Client: What are the target and the starting design?

Consultant: The target is S-adenosylmethionine decarboxylase proenzyme from Planctomycetaceae, possibly just one domain of it: MEHLGQHVIIELWGCQESVINDAALVRTAMLDAVRAANATLLDLNVHMFSPHGVTGVAVLSESHLSVHSWPEYGYVAADVFTCGNTTKPQAAAETLKRHFGSTHTVVTELRRGEFPKPAPSSAKAGKKKHNRPALAEPAAV

The starting design is a 66-residue minibinder: GMTRLEFALRFFLRQAGFSPAEVRRYGREAARKFADEPPRAVPLFMDLVHQPPEERARRVEAILAQ

Computed backbone of the complex, before any changes:
Amino acid sequence: MEHLGQHVIIELWGCQESVINDAALVRTAMLDAVRAANATLLDLNVHMFSPHGVTGVAVLSESHLSVHSWPEYGYVAADVFTCGNTTKPQAAAETLKRHFGSTHTVVTELRRGEFPKPAPSSAKAGKKKHNRPALAEPAAV
Amino acid sequence: GMTRLEFALRFFLRQAGFSPAEVRRYGREAARKFADEPPRAVPLFMDLVHQPPEERARRVEAILAQ
Repeated sequence: MEHLGQHVIIELWGCQESVINDAALVRTAMLDAVRAANATLLDLNVHMFSPHGVTGVAVLSESHLSVHSWPEYGYVAADVFTCGNTTKPQAAAETLKRHFGSTHTVVTELRRGEFPKPAPSSAKAGKKKHNRPALAEPAAV
Repeated sequence: GMTRLEFALRFFLRQAGFSPAEVRRYGREAARKFADEPPRAVPLFMDLVHQPPEERARRVEAILAQ
């Protein structure tokens, strides 16, 4: 919470149905997106729903990247939450757009300095309140 | 089983720090309410982690009330 981070919420419309309904292709897209974001991957789980849809969650040292697809709508909802000055969550969004062939992508960036936005002299997120998903992974339910 | 929408909404509810019981209850209710319109619900739940912790339950209740 007190750790500064960037949260990019991504809605991808007009995606190629066959791609976003393919667990292997979604997995590849997520690996590339993590690399493009300059983030460190700790774990990646991808789940295929029958008859449609793929959910993937990448646990990062800086937080997470998730993808949830609805092939029947050509729609993917994704989010990228990263911390630190060297990560590039917008590049992850661009990477997912390319992989999924999205014709209309809406990206919302949310930047939170939780506790009164730090004055320049205290602009670090040194408090060890990680925004990592401390909660059970989606597959747990 | 659980629908794709419920699965995704539970993920975001867990990220927002809701208890397991709340995750199950809110996830089921929201998935039911938005069963035919997942794109309307998903961004709202994705955003919960950015609300102050004390406001998150109220935000979910508002979403469910329309």

Structures and binding effects here are all predictions, not measurements, and may be mistaken.

Client: How does the binder sit?

Consultant: Its first and third helices lie across the target's β-sheet. On helix 1, Arg4 touches the target's Phe49, Gly53 and Trp70, hydrogen-bonds to the His52 backbone and forms a salt bridge with Glu72. The binder's Phe7 rests on Phe49 and Thr55, while Ala8, Phe11 and Phe12 surround the target's His68. Helix 3, from Pro38 to His50, runs from the target's Trp70 and Tyr73 toward Ile9, His7 and Leu110.

Client: What does R4I do?

Consultant: It is predicted to bind far worse. Isoleucine cannot make arginine's salt bridge or side-chain hydrogen bond, which may matter here, but no reliable pose emerges to confirm that.

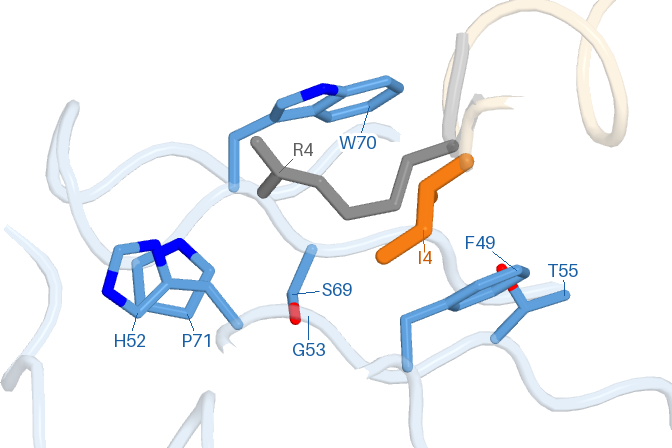
R4I overlaid on the earlier pose near the target's Phe49, His52 and Trp70, with the old side chain gray, the new one orange and target residues blue. These views use one predicted model apiece and draw its polar contacts as dashes; some don't hold up in repeat predictions, and the text doesn't count them.

Client: And R4K/H50Y?

Consultant: The pair is computed to be unfavorable. Lysine keeps the charge with less reach, and tyrosine is bulkier than the histidine that hydrogen-bonds to the target's His7. The placement is uncertain, so neither can be singled out.

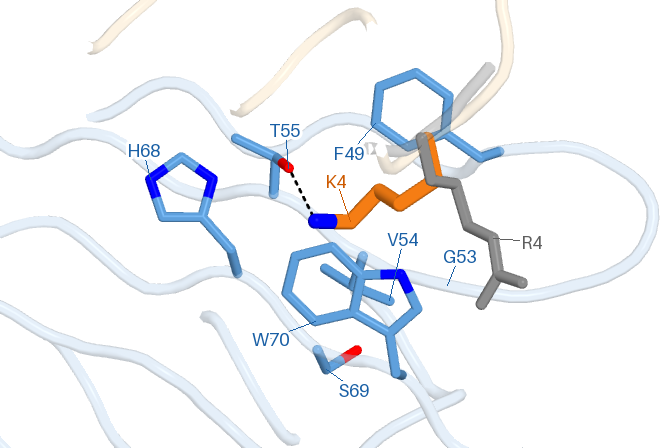
R4K beside the target's Phe49, Gly53 and Trp70.

Client: What about P38W/P39V?

Consultant: That design is predicted to bind much worse, with no dependable pose. Pro38 sits against the target's Trp70 and Tyr73, and Pro39 against Trp13 and Tyr75. Proline rings fit well on aromatic faces and suit the start of a helix, so both packing and shape may suffer.

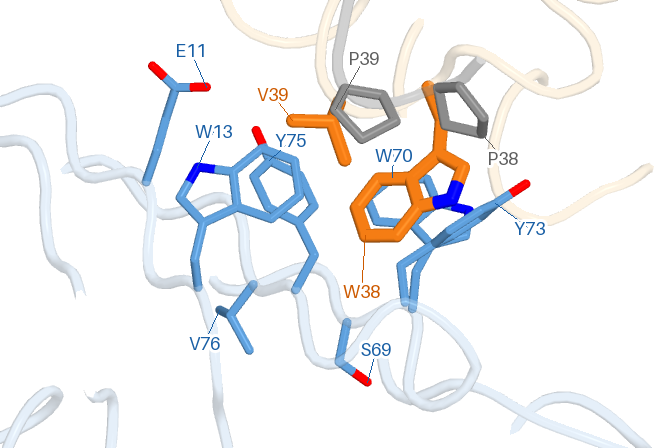
P38W/P39V overlaid on the earlier pose near the target's Trp13, Trp70, Tyr73 and Tyr75.

Client: How does R4I/D47S fare?

Consultant: It is predicted to bind far better and becomes the running best. The pose shifts, and Ile4 nestles among the target's Phe49, Gly53, Val54, Thr55 and Trp70, a largely nonpolar patch. Asp47 only grazed the target's Ile9 and Leu110, whereas Ser47 meets Phe115 and Pro116. The binder's Phe11 loses contact with His68.

Since R4I alone is unfavorable, D47S makes the difference in this background, perhaps by removing a charge beside hydrophobic residues. Whether it would help without Ile4 is unknown.

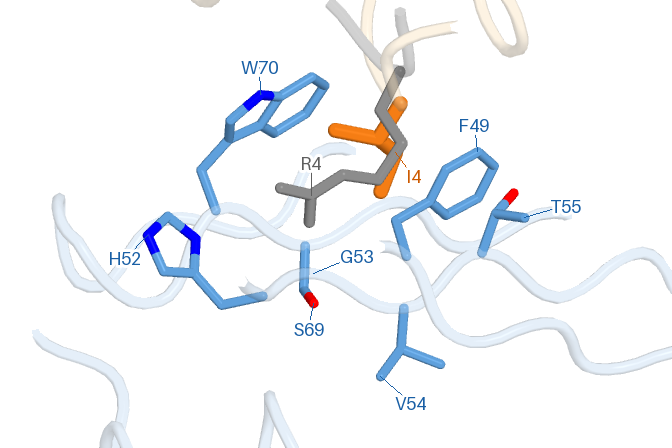
R4I among the target's Phe49, Gly53, Val54, Thr55 and Trp70.

Client: Building on that, what about I4M/V49M?

Consultant: Predicted binding is worse. Met4 trades the target's Gly53 for His68, and Met49 leans on the target's His7, which valine hardly reached. The contacts don't explain the decline, though flexible methionines may cost more to hold still.

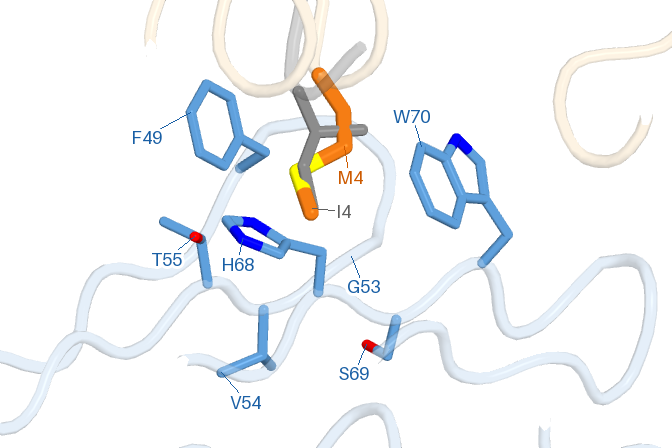
I4M beside the target's Phe49, Thr55, His68 and Trp70.

Client: And L48P/Q51K?

Consultant: This is computed to be strongly unfavorable, and no convincing pose remains. Leu48 brushes the target's Phe115, and Gln51, in the following loop, lies against it. A proline late in helix 3 probably disrupts the backbone, although the lysine could contribute.

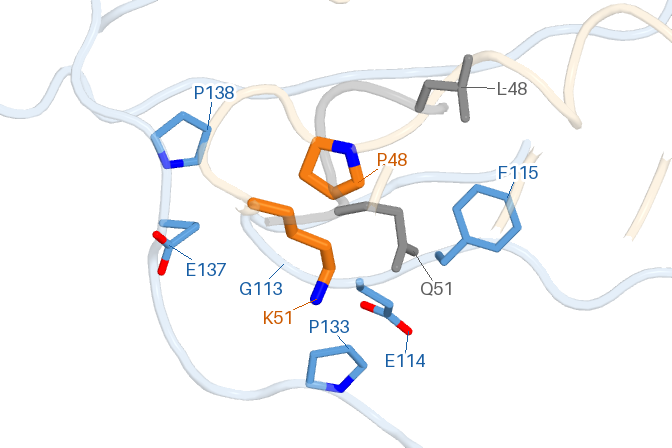
L48P/Q51K overlaid on the earlier pose near the target's Glu114 and Phe115.

Client: What happens with F11M/R59N?

Consultant: The design is predicted to bind far worse. Phe11 covers the target's Val57 and His64, while Met11 reaches His68 instead. On helix 4, Asn59 gives up arginine's contact with the target's Phe115. Either loss could be responsible.

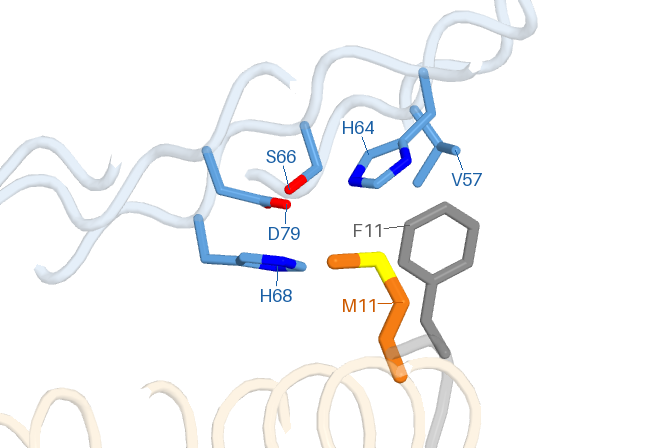
F11M near the target's Val57, His64 and His68.

Client: And F11K/Q51M?

Consultant: It too is computed to be highly unfavorable. Lys11 hydrogen-bonds to the target's Ser66, touches His68 and forms a salt bridge with Asp79, but leaves Val57 and His64. Met51 lets go of Phe115. As the pose moves, the binder's Phe7 and Pro39 gain contacts, while Phe12 comes off His68 and Met46 off Ala77. The new polar bonds apparently don't repay the lost packing and the cost of stripping water from a charge.

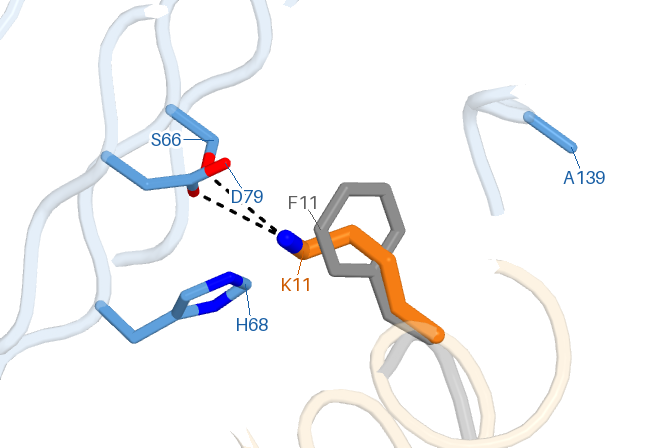
F11K near the target's Ser66, His68 and Asp79, with the old binder overlaid on the new pose.

Client: What about I4F/P38I?

Consultant: Binding is predicted to be much worse, with no trustworthy pose. Phenylalanine may crowd isoleucine's niche between the target's Phe49 and Trp70, or isoleucine may fit less neatly than Pro38 against Trp70 and Tyr73.

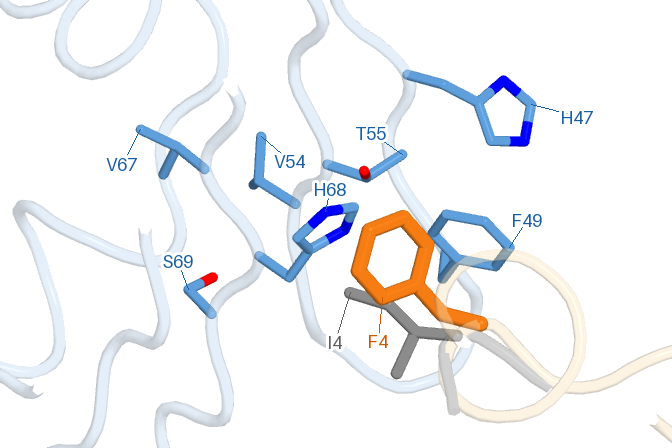
I4F overlaid on the earlier pose near the target's Phe49, Val54 and Thr55.

Client: What does F7H do?

Consultant: This single substitution is computed to be very unfavorable. The binder's Phe7 lies on the target's Phe49 and Thr55, and histidine offers a smaller, more polar ring. No firm pose results, but a hydrophobic face seems to be needed there.

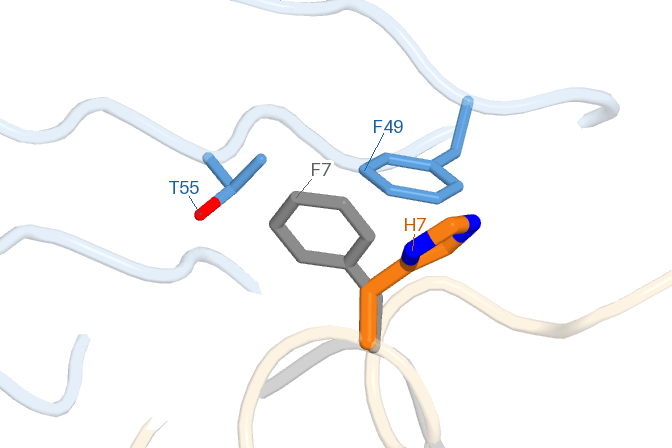
F7H overlaid on the earlier pose beside the target's Phe49 and Thr55.

Client: And A8S?

Consultant: It is predicted to bind about the same, so the running best keeps Ala8. Serine stays against the target's His68 and adds a hydrogen bond to it as the pose shifts. That bond may merely replace one with water.

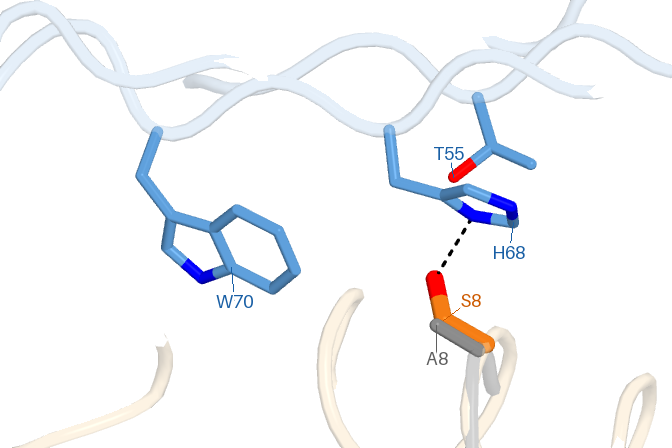
A8S near the target's Thr55, His68 and Trp70.

Client: How about F11H/P53W?

Consultant: Predicted binding is far worse, and the pose is uncertain. Pro53, on helix 4, has no lasting target contact, so suspicion falls on the polar ring replacing Phe11 over the target's Val57 and His64. Still, tryptophan could disturb the binder's own fold.

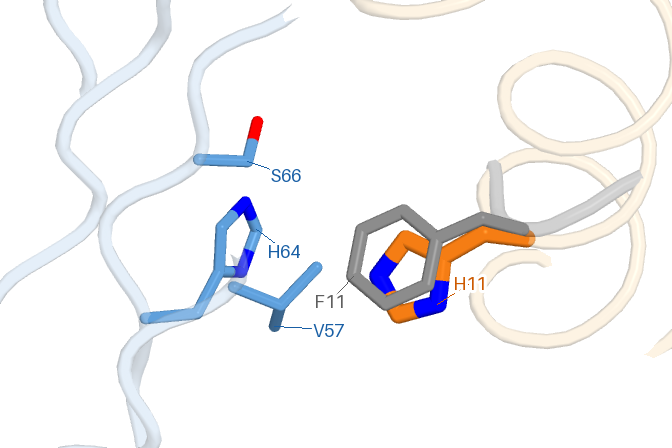
F11H overlaid on the earlier pose near the target's Val57, His64 and Ser66.

Client: And F7A/E54D?

Consultant: The pair is computed to be strongly unfavorable, again without a reliable pose. Alanine removes the ring covering the target's Phe49 and Thr55, while the binder's Glu54 makes no persistent target contact. Given F7H, position 7 is the likelier cause.

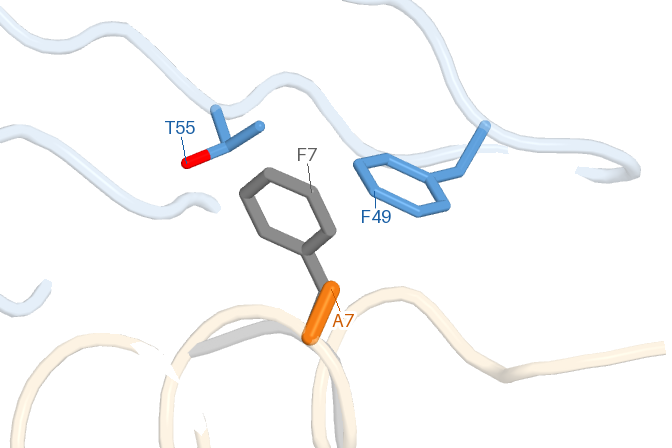
F7A overlaid on the earlier pose beside the target's Phe49 and Thr55.

Client: What does P43A do?

Consultant: It is predicted to bind better and is carried forward. Pro43 presses on the target's Glu11, which alanine scarcely touches. The pose adjusts, bringing the binder's Gln15 onto His64, Pro39 onto Tyr73 and Val49 onto the target's His7. Alanine favors helices, so it may let helix 3 settle more comfortably.

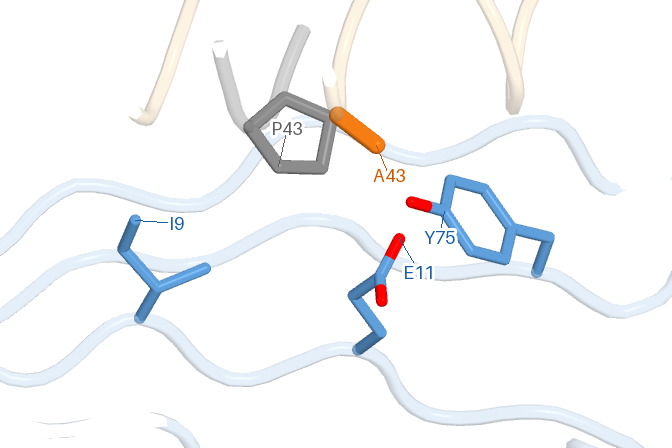
P43A near the target's Ile9, Glu11 and Tyr75.

Client: And Q15M/S47G?

Consultant: That is computed to be unfavorable. Met15 still meets the target's His64, and Gly47, like serine in this pose, only skims Ile9, so the contacts offer no explanation. Glycine may loosen the helix, or glutamine's amide may suit histidine better.

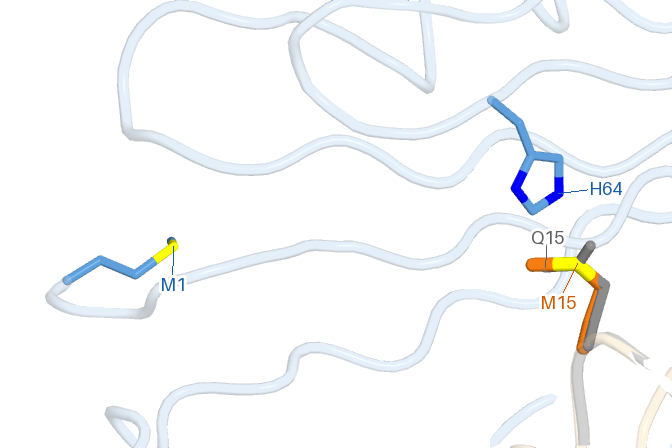
Q15M near the target's Met1 and His64.

Client: What about V42A/H50L?

Consultant: It is computed to be favorable and becomes the running best. Ala42 keeps the target's Trp70 but releases Ala77. Leu50 loses histidine's hydrogen bond to the target's His7, keeps Ile9 and Leu110, and adds Thr108. The binder's Ala8 also reaches Trp70, and Met46 extends to Ala78 and Asp79. Leucine plausibly suits this nonpolar patch, and alanine may allow closer seating, but their effects can't be separated.

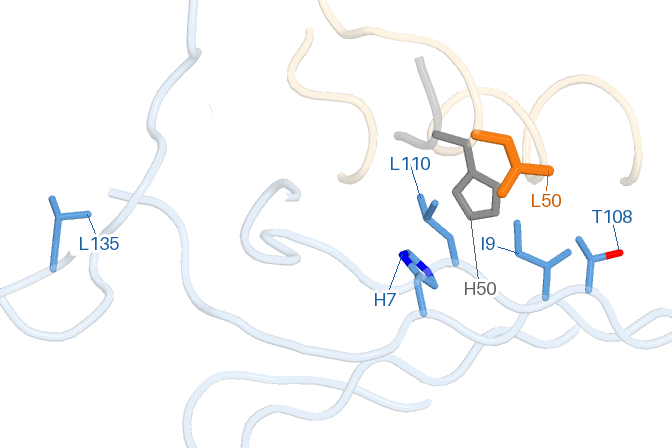
H50L among the target's His7, Ile9, Thr108 and Leu110.

Client: How does F11Y fare?

Consultant: Predicted binding is essentially unchanged, and Phe11 stays. Phenylalanine now touches the target's Val57, His64, Ser66 and His68, and tyrosine keeps all but His64. The large ring seems to be what counts, with the hydroxyl merely tolerated.

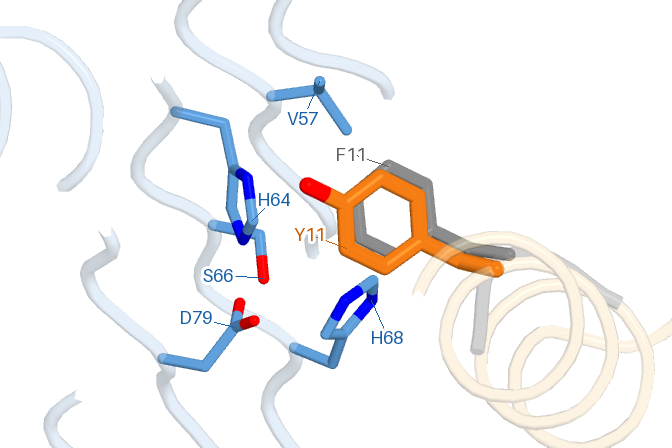
F11Y near the target's Val57, His64, Ser66 and His68.

Client: And M46E/L50F?

Consultant: It is predicted to bind far worse, with no credible pose. Glutamate would put a negative charge where Met46 lies on the target's Ile9, Ala77, Ala78 and the acidic Asp79. Phenylalanine may also be too bulky for leucine's place by Thr108 and Leu110.

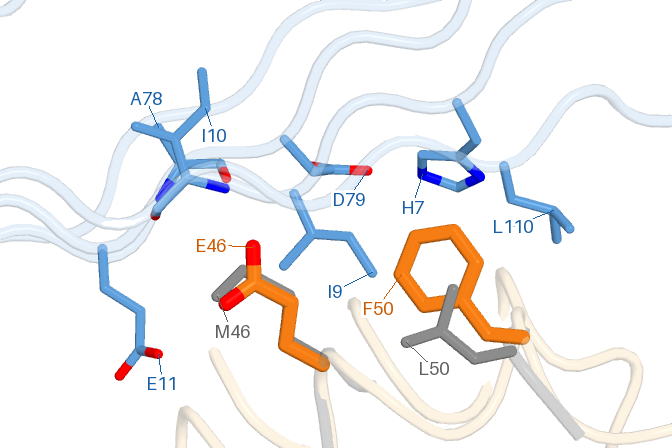
M46E/L50F overlaid on the earlier pose near the target's Ile9, Asp79 and Leu110.

Client: Which design is best overall?

Consultant: The one carrying R4I/V42A/P43A/D47S/H50L: GMTILEFALRFFLRQAGFSPAEVRRYGREAARKFADEPPRAAALFMSLVLQPPEERARRVEAILAQ

It is predicted to bind far better than the start, and its modelled interface is confident. Gln15 now hydrogen-bonds to the target's His64. One possible weakness is the binder's Arg56, close to the target's like-charged Arg112.

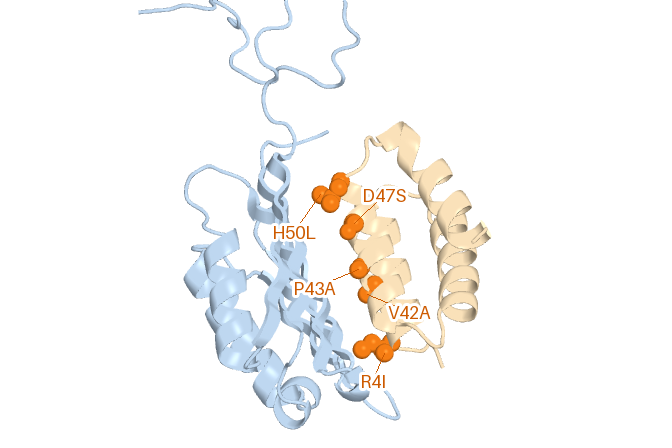
The final complex, with the target pale blue, the binder pale orange and side chains that differ from the start as orange spheres.

Client: So what does this target want from a binder?

Consultant: The predictions favor two helices laying mostly nonpolar side chains across its sheet. On helix 1, that means isoleucine at 4 by the target's Phe49 and Trp70, provided serine replaces Asp47. They favor phenylalanine at 7, a small residue at 8, and phenylalanine or tyrosine at 11 over the target's Val57 and His68.

On helix 3, they favor alanine at 43. With less certainty, because the substitutions come in pairs, they favor prolines at 38 and 39 against the target's aromatics, alanine at 42, and methionine at 46 and leucine at 50 around the target's Ile9.

They argue against small, polar or charged replacements for the rings at 7 and 11, acids at 46 or 47, and proline or glycine inside helix 3. An added hydrogen bond or salt bridge is no guarantee of better predicted binding, especially when packing is lost to make it.